The target is a nuclear transport factor 2 family protein from Comamonadaceae: MSAVVQRYVAALNASDLEGIVALYAADATVEDPVGSEPKRGLETIRAFYAKALQLPLRVELQGEVRAVANEAAFAFTVSFEHQGRRTTIAPIDHFRFDAEGKIVSMRALFGPQNMHEL

The starting binder is a nanobody, numbered sequentially rather than by an antibody scheme: DVQLVESGGGLVQPGGSLRLSCAASGFTFSSYVMGWFRQAPGKEREFIGSIFWDGSGAFYAVSEKGRFTISRDNSKNTLYLQMNSLRPEDTAVYYCAASKDSLLGVFPDYWGQGTLVTVSS

Folding the sequences together gives this model.
Amino acid sequence: MSAVVQRYVAALNASDLEGIVALYAADATVEDPVGSEPKRGLETIRAFYAKALQLPLRVELQGEVRAVANEAAFAFTVSFEHQGRRTTIAPIDHFRFDAEGKIVSMRALFGPQNMHEL
Amino acid sequence: DVQLVESGGGLVQPGGSLRLSCAASGFTFSSYVMGWFRQAPGKEREFIGSIFWDGSGAFYAVSEKGRFTISRDNSKNTLYLQMNSLRPEDTAVYYCAASKDSLLGVFPDYWGQGTLVTVSS
Repeated sequence: MSAVVQRYVAALNASDLEGIVALYAADATVEDPVGSEPKRGLETIRAFYAKALQLPLRVELQGEVRAVANEAAFAFTVSFEHQGRRTTIAPIDHFRFDAEGKIVSMRALFGPQNMHEL
Repeated sequence: DVQLVESGGGLVQPGGSLRLSCAASGFTFSSYVMGWFRQAPGKEREFIGSIFWDGSGAFYAVSEKGRFTISRDNSKNTLYLQMNSLRPEDTAVYYCAASKDSLLGVFPDYWGQGTLVTVSS
């Protein structure tokens, strides 16, 4: 589970869309942020990450990954620049895994207080 | 069909105020991040700010410095922009936008047609 988190972070930093999608189960959901309409299935998830990767992202883990049973949670930062504005988001992500070690559910916990423009 | 329709634009004197509205239809309004952009003549469209689905908080571009307030009324499927202390530099077409995710400030999923605000004496 922690290795999947490391691969997720590395793939985001490398703009590796195929590497990200490969971590997900076929029927997975992504809720980013929590409370938004979930993205369901690999095509919708691919479209979401393809959209995000149009920007060069810098992703850094903050502290250790918490992994227990079939779940993992981790704090991290995502930074990007668009039109001269630099934005940093500091979410906590939660993954739930299937028996094959694929992500079946991703939930990104953050609100406006976790977003900063520099 | 998703539709975002802005209204409330017009001519206003420097120092004045305007309140823009954006009527939304064709999606579950309370599940979307909503926001405002503007485009001044000859410039790129710029982000003003966004507000999360339940109105619990708003995120503003640093350049707006508290003159603008974003709010939403989920019972009316309506997004608002209150603009105070208007200056000639605020002259632009103002656009409503919606997104399923937190990338509204860069890549909104839906756009309105815009409403023109002119600040001139």

The binder's CDR2 loop lies against target loop residues Pro33 to Ser36 and Phe110 to Pro112, and against the strand at Met115 to Glu117. CDR3 reaches the target's helical Lys51 and Gln54, along with Leu55, Phe80 and His82, while the framework meets target Gln83 and Arg85. All structures and outcomes here are computed, not measured: effects on binding are predicted by scoring computational models of the interface. Each variant is compared with the working design, the best so far, which is initially the starting binder.

Q: Binder Ser56, in CDR2, has no lasting contact with the target. What does Ser56 to Asp do?

A: The variant is inferior by the score, and it cannot be placed on the target with confidence. The added charge may be unwelcome, but the contacts do not explain the result.

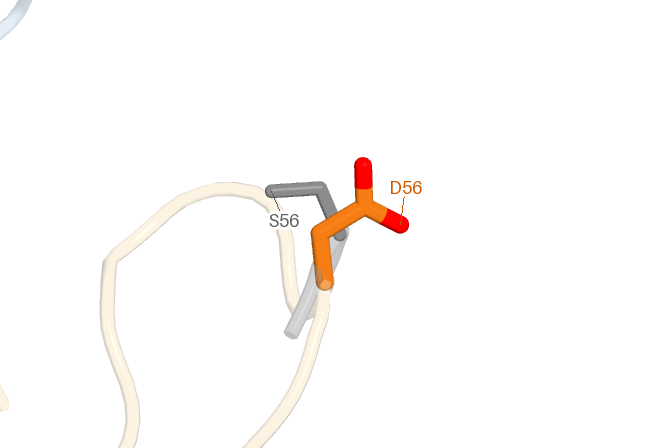
Ser56 to Asp, with the old side chain gray and the new one orange; target residues, blue in close-ups, are too distant to appear here. Here and below, any dashes link polar atoms that lie close in one sampled model; the text follows the consensus of the predictions, so the two can differ.

Q: In CDR3, binder Phe107 rests against target Lys51, Gln54 and Leu55, and its backbone hydrogen-bonds to Lys51. How does Phe107 to Glu fare?

A: It is inferior by the score, with no reliable binding pose. Although glutamate could in principle pair with the lysine, it probably cannot replace a ring lying on leucine and the hydrocarbon parts of the neighbouring side chains.

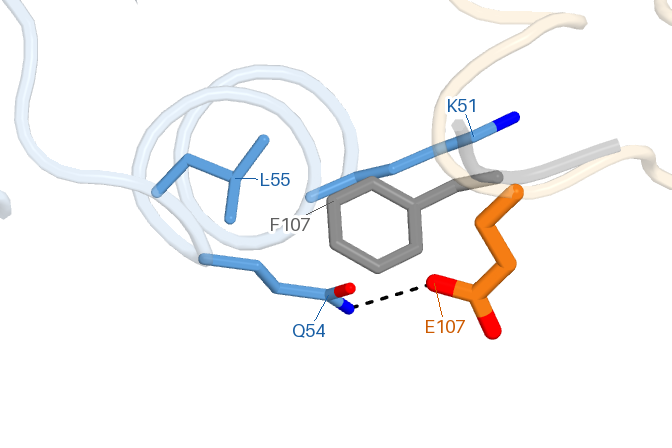
Phe107 to Glu, beside target Lys51, Gln54 and Leu55.

Q: Binder Ser31, in CDR1, only grazes target Ser36 and Glu37. What follows from Ser31 to Thr?

A: The score is about level, so serine stays. Thr31 finds no steady partner, and binder Trp53 loses its contact with target Val34. The extra methyl group seems to have little to do at this edge of the site.

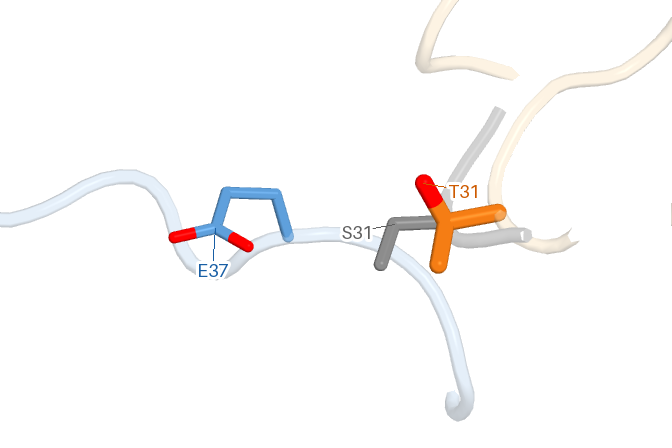
Ser31 to Thr, near target Glu37.

Q: Binder Phe52, in CDR2, covers target Pro33, Phe110, Gly111, Pro112 and Met115. What happens with Phe52 to Asn?

A: The variant is roughly equal by the score and is not kept. Asn52 touches only Pro112 of that patch. The contacts do not explain why so much packing can be lost at no clear cost.

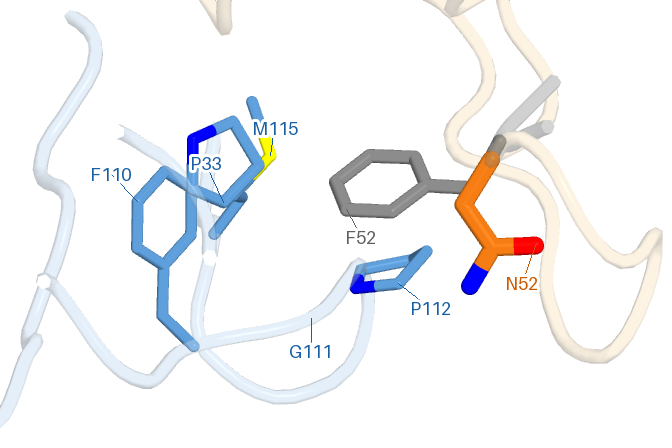
Phe52 to Asn, with target Pro33, Phe110, Gly111, Pro112 and Met115.

Q: Phe107 to Arg puts a positive side chain where the binder's ring meets target Lys51, Gln54 and Leu55. How does it compare?

A: By the score it is inferior, and its placement is uncertain. Losing the nonpolar ring is a likely cause, since glutamate also does poorly; repulsion from target Lys51 may add to the cost.

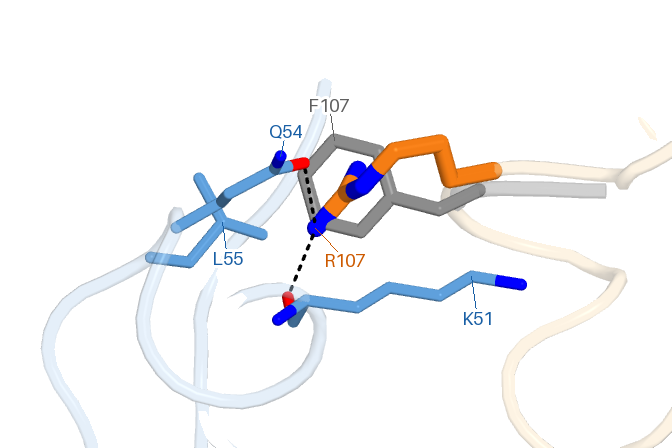
Phe107 to Arg, beside target Lys51, Gln54 and Leu55.

Q: Ser31 to Asn brings an amide to the binder position that brushes target Ser36 and Glu37. What is the effect?

A: The score hardly moves, and the working design stands. Asn31 only skims target Gly35, Ser36 and Glu37. As with threonine, the position appears too peripheral for a modest substitution to matter.

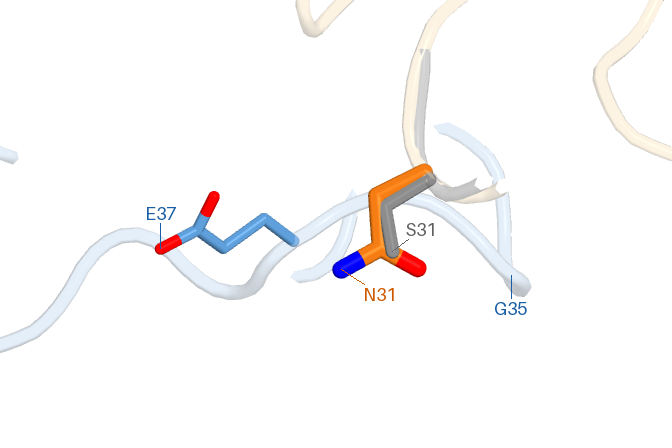
Ser31 to Asn, near target Gly35 and Glu37.

Q: Phe107 to Trp enlarges the binder's ring over target Lys51, Gln54 and Leu55. Where does this variant rank?

A: It ranks as inferior by the score, and no dependable pose emerges. Being aromatic is evidently not enough. Together with the charged substitutions, this suggests that the site suits the size and shape of phenylalanine as well as its nonpolar character.

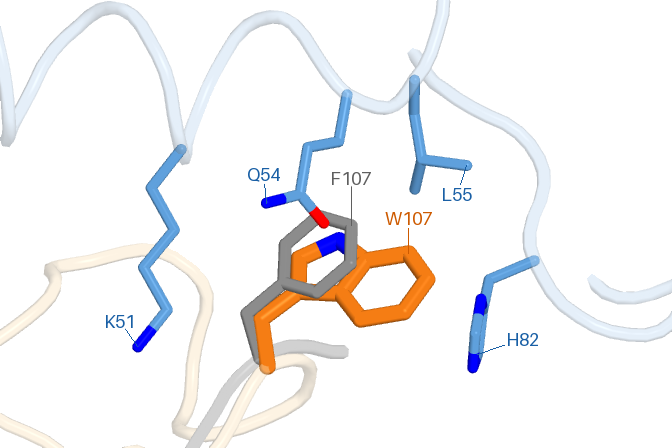
Phe107 to Trp, with target Lys51, Gln54, Leu55 and His82.

Q: Binder Phe52 lies on target Pro33, Phe110 to Pro112 and Met115, while binder Trp53 runs along target Pro33 to Ser36. What do Phe52 to Trp and Trp53 to Gln do together?

A: The pair is superior by the score and enters the working design. Trp52 keeps the old contacts and adds a hydrogen bond to the backbone of target Phe110, using a ring NH that phenylalanine lacks. Gln53 touches only target Gly35, and binder Glu46 gains a salt bridge with target Arg85. The larger ring is a plausible source of the gain, but this variant cannot separate the substitutions.

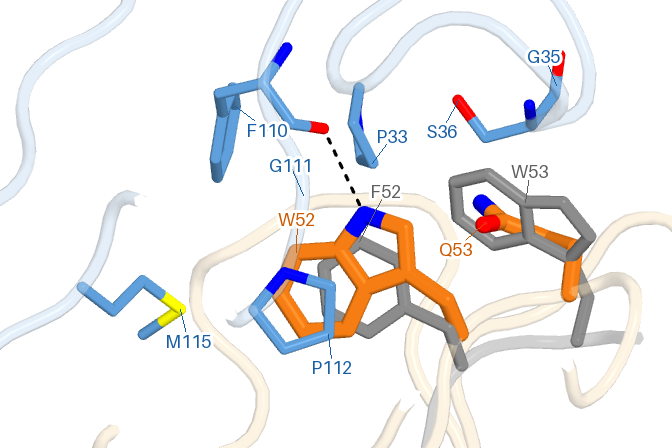
Phe52 to Trp and Trp53 to Gln, with target Pro33, Gly35, Ser36, Phe110 to Pro112 and Met115.

Q: In CDR3, binder Ser102 now hydrogen-bonds to target Asp32 and leans on target Phe110; binder Pro108 makes no consistent contact with the target. What comes of Ser102 to Ala with Pro108 to Asn?

A: This variant is far inferior by the score and has no trustworthy pose. Alanine gives up the hydroxyl without adding bulk in its place, and replacing proline may loosen the loop, since proline restricts the backbone even without touching the target. Either substitution could be responsible.

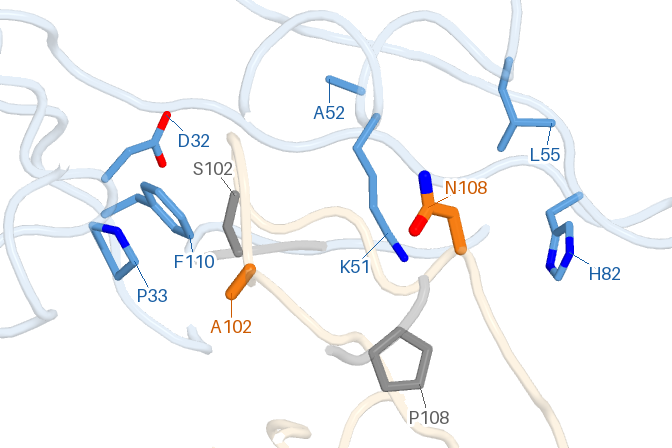
Ser102 to Ala and Pro108 to Asn, with target residues including Asp32, Lys51, His82 and Phe110.

Q: Binder Phe59, in CDR2, spans target Met115, His116 and Glu117. How does Phe59 to Ile turn out?

A: The score marks it as inferior. Ile59 reaches only target Met115. Binder Arg45 and Trp52 also lose their hydrogen bonds to target Gln83 and Phe110, respectively, and the salt bridge to target Arg85 disappears. A flat ring probably covers this strand better than a shorter, branched side chain.

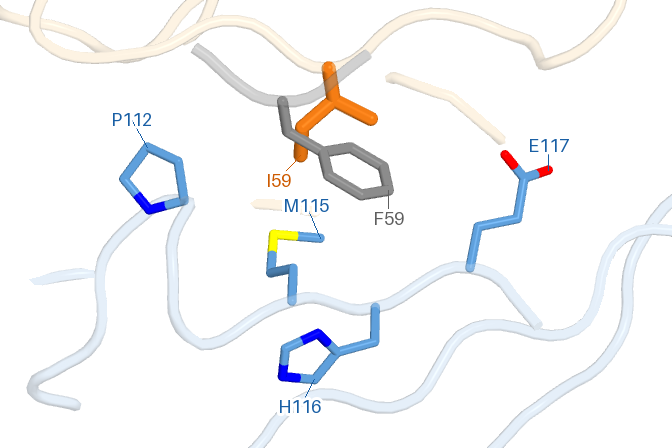
Phe59 to Ile, with target Pro112, Met115, His116 and Glu117.

Q: Binder Ser30, in CDR1, just reaches target Gly35, and binder Phe107 still sits on target Lys51, Gln54 and Leu55. What about Ser30 to Ala with Phe107 to Tyr?

A: The result is inferior by a wide margin in the score, without a confident placement. Trouble accommodating the tyrosine hydroxyl would fit the other substitutions at 107, though a cost from Ala30 cannot be excluded.

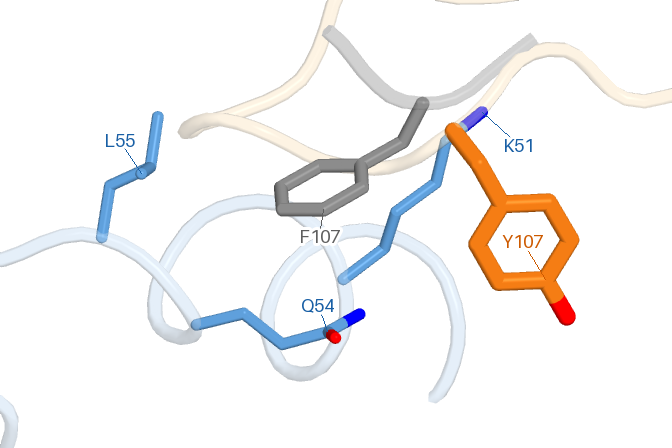
Phe107 to Tyr, with the variant laid onto the earlier design's pose, beside target Lys51, Gln54 and Leu55.

Q: Binder Gln53 touches only target Gly35. What does Gln53 to Trp, a return to the starting residue, do?

A: It is superior by the score and is carried forward. Trp53 lies across target Pro33, Gly35 and Ser36, where a broad ring probably suits the proline and the open backbone at glycine. Binder Lys100 trades a backbone hydrogen bond to target Ser36 for a salt bridge with Glu37, and binder Leu103 meets target Phe80. The hydrogen bonds from binder Arg45 and Trp52 are lost.

The working design now differs from the start only by Phe52 to Trp, which isolates that substitution as favorable. Its benefit apparently does not require the hydrogen bond to target Phe110.

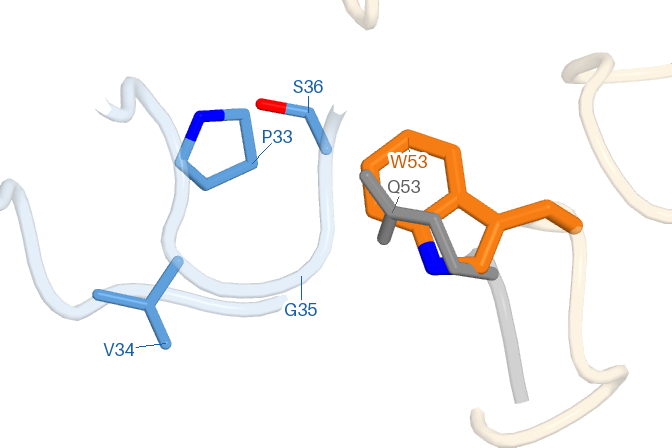
Gln53 to Trp, along target Pro33, Val34, Gly35 and Ser36.

Q: Binder Gly57, in CDR2, makes only glancing contact with target Pro112. How does Gly57 to Phe perform?

A: By the score it is far inferior. Phe57 presses against target Pro112 and Met115, but the whole binder shifts. New contacts form with target Arg85, Lys51 and Lys39, while binder Trp53 leaves target Gly35 and binder Phe59 leaves target Met115 and His116. The added ring seems to compete for a surface that its neighbours already use.

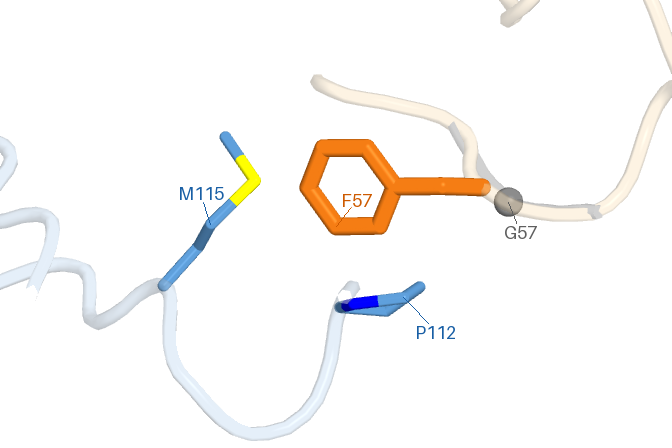
Gly57 to Phe, with the old binder laid onto the new pose, beside target Pro112 and Met115.

Q: In the current working design, binder Ser102 lightly touches target Pro33 and Phe110. What is the outcome of Ser102 to Val?

A: The variant is superior by the score and becomes the working design. Val102 settles against both target residues. Its branched hydrocarbon side chain probably fills a nonpolar space that serine leaves partly open.

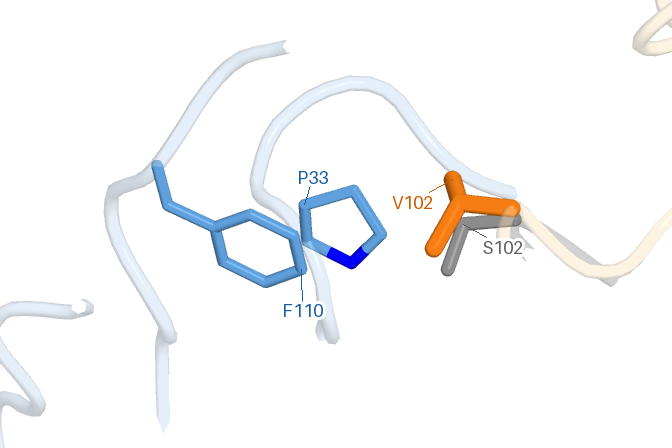
Ser102 to Val, with target Pro33 and Phe110.

Q: Binder Trp52 covers target Pro33, Phe110 to Pro112 and Met115, while binder Ala58, also in CDR2, grazes target Pro112. How do Trp52 to Tyr and Ala58 to Leu fare together?

A: They are greatly inferior by the score. Tyr52 retains only target Gly111 and Pro112, and Leu58 still scarcely reaches Pro112. Binder Phe59 loses target His116 and Glu117, although contacts appear with target Gln83 and Ala52. Either substitution may unsettle CDR2; reduced coverage alone is a doubtful explanation, since Phe52 to Asn has no clear cost in the starting binder.

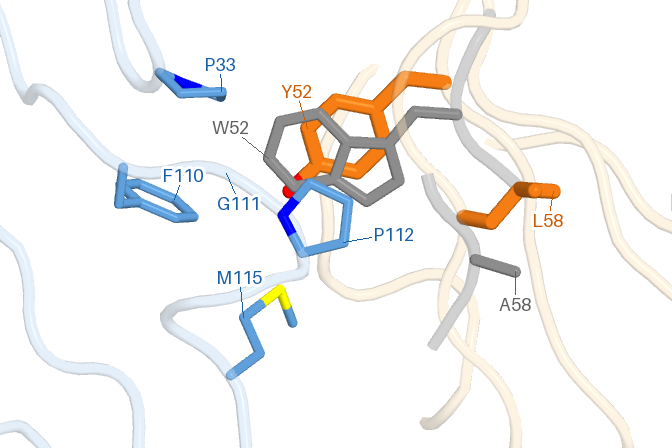
Trp52 to Tyr and Ala58 to Leu, with target Pro33, Phe110, Gly111, Pro112 and Met115.

Q: Binder Trp53 rests on target Pro33, Gly35 and Ser36, and the backbone of binder Gly105, in CDR3, hydrogen-bonds to target His82. What results from Trp53 to Phe with Gly105 to Ser?

A: The combination is inferior by the score. Phe53 keeps only target Gly35, Ser105 merely brushes target His82, and binder Asp101 loses its salt bridge with target Lys51. The smaller ring covers less, and serine may resist a backbone shape open to glycine, so either could contribute.

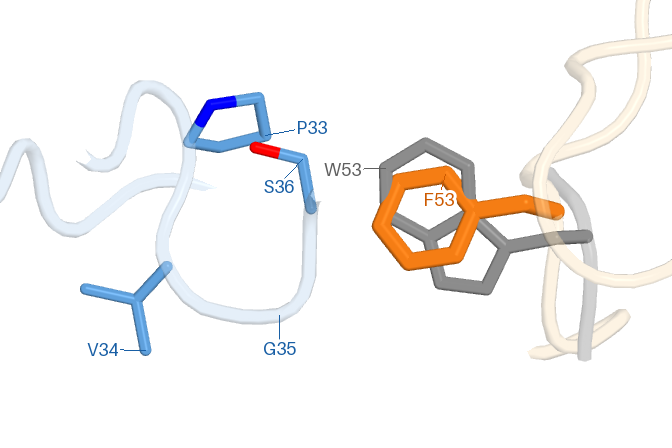
Trp53 to Phe, along target Pro33, Val34, Gly35 and Ser36.

Q: Trp53 to Pro replaces the binder's ring on target Pro33, Gly35 and Ser36, and Ser56 to Asp changes a binder residue with no stable target contact. How does this pair compare?

A: It is far inferior by the score. Neither new residue holds a target contact, and binder Lys100 loses its salt bridge with target Glu37, despite gains at target Gln83, Ala52 and Lys51. Losing the ring probably matters, and proline may distort CDR2. Asp56 is unfavorable by itself in the starting binder, so it may share the blame.

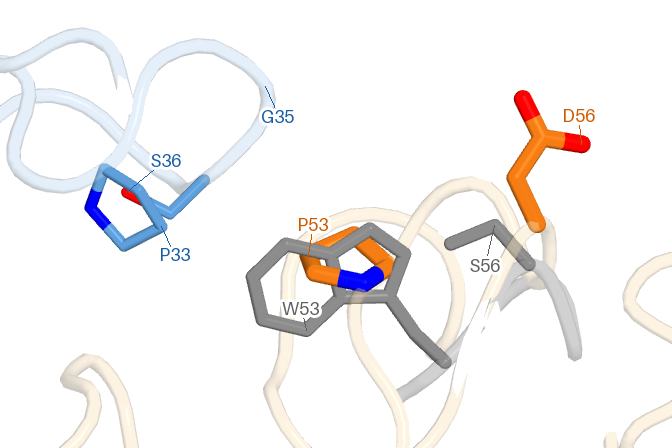
Trp53 to Pro and Ser56 to Asp, with target Pro33, Gly35 and Ser36.

Q: Binder Val102 sits against target Pro33 and Phe110. What does Val102 to Ile change?

A: The two are comparable by the score, and valine stays. Ile102 keeps those contacts and extends to target Met115. There seems to be room for the extra carbon, but valine may already supply most of the useful packing.

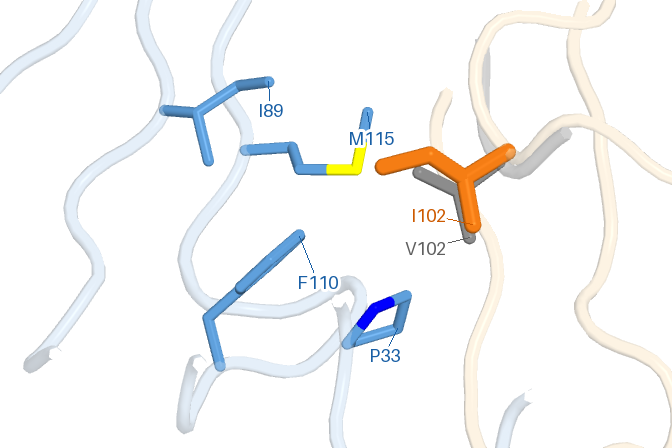
Val102 to Ile, with target Pro33, Ile89, Phe110 and Met115.

The best design overall carries Phe52 to Trp and Ser102 to Val. It is far superior to the start by the score, and its interface is predicted with confidence.

Its sequence is: DVQLVESGGGLVQPGGSLRLSCAASGFTFSSYVMGWFRQAPGKEREFIGSIWWDGSGAFYAVSEKGRFTISRDNSKNTLYLQMNSLRPEDTAVYYCAASKDVLLGVFPDYWGQGTLVTVSS

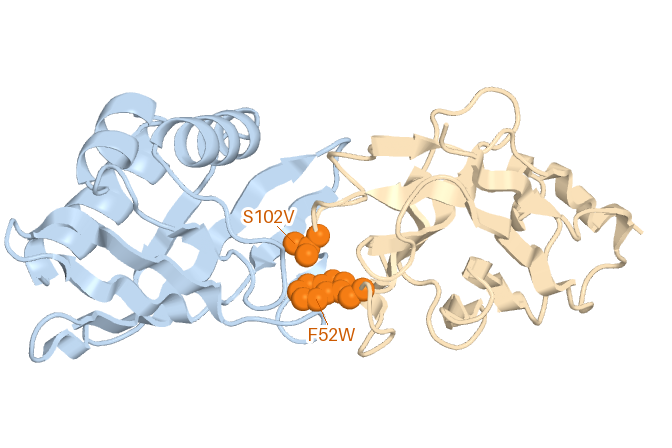
The final complex, with the target pale blue, the binder pale orange and the side chains that differ from the start as orange spheres.

Against this target, the predictions favor an aromatic CDR2. Binder Trp52 covers the target patch of Pro33, Phe110, Gly111, Pro112 and Met115, binder Trp53 lies along target Pro33, Gly35 and Ser36, and binder Phe59 spans the target strand from Met115 to Glu117.

In CDR3, they favor a branched nonpolar side chain, valine or isoleucine, at 102 against target Pro33 and Phe110, and phenylalanine at 107 against target Lys51, Gln54 and Leu55. Binder Leu103 and Val106 extend the packing to target Phe80, Leu55 and His82. The modelled interface also has salt bridges from binder Lys100 and Asp101 to target Glu37 and Lys51, and backbone hydrogen bonds from binder Val62 and Gly105 to target Glu117 and His82, respectively, although no variant tests these supporting contacts individually.

The predictions argue against charged or larger side chains at binder position 107, smaller ones at 53 and 59, a bulky ring at 57 and aspartate at 56. Binder Gly105 and Pro108 are best kept, on the weaker evidence of paired substitutions, while modest changes at binder position 31 are expected to make little difference.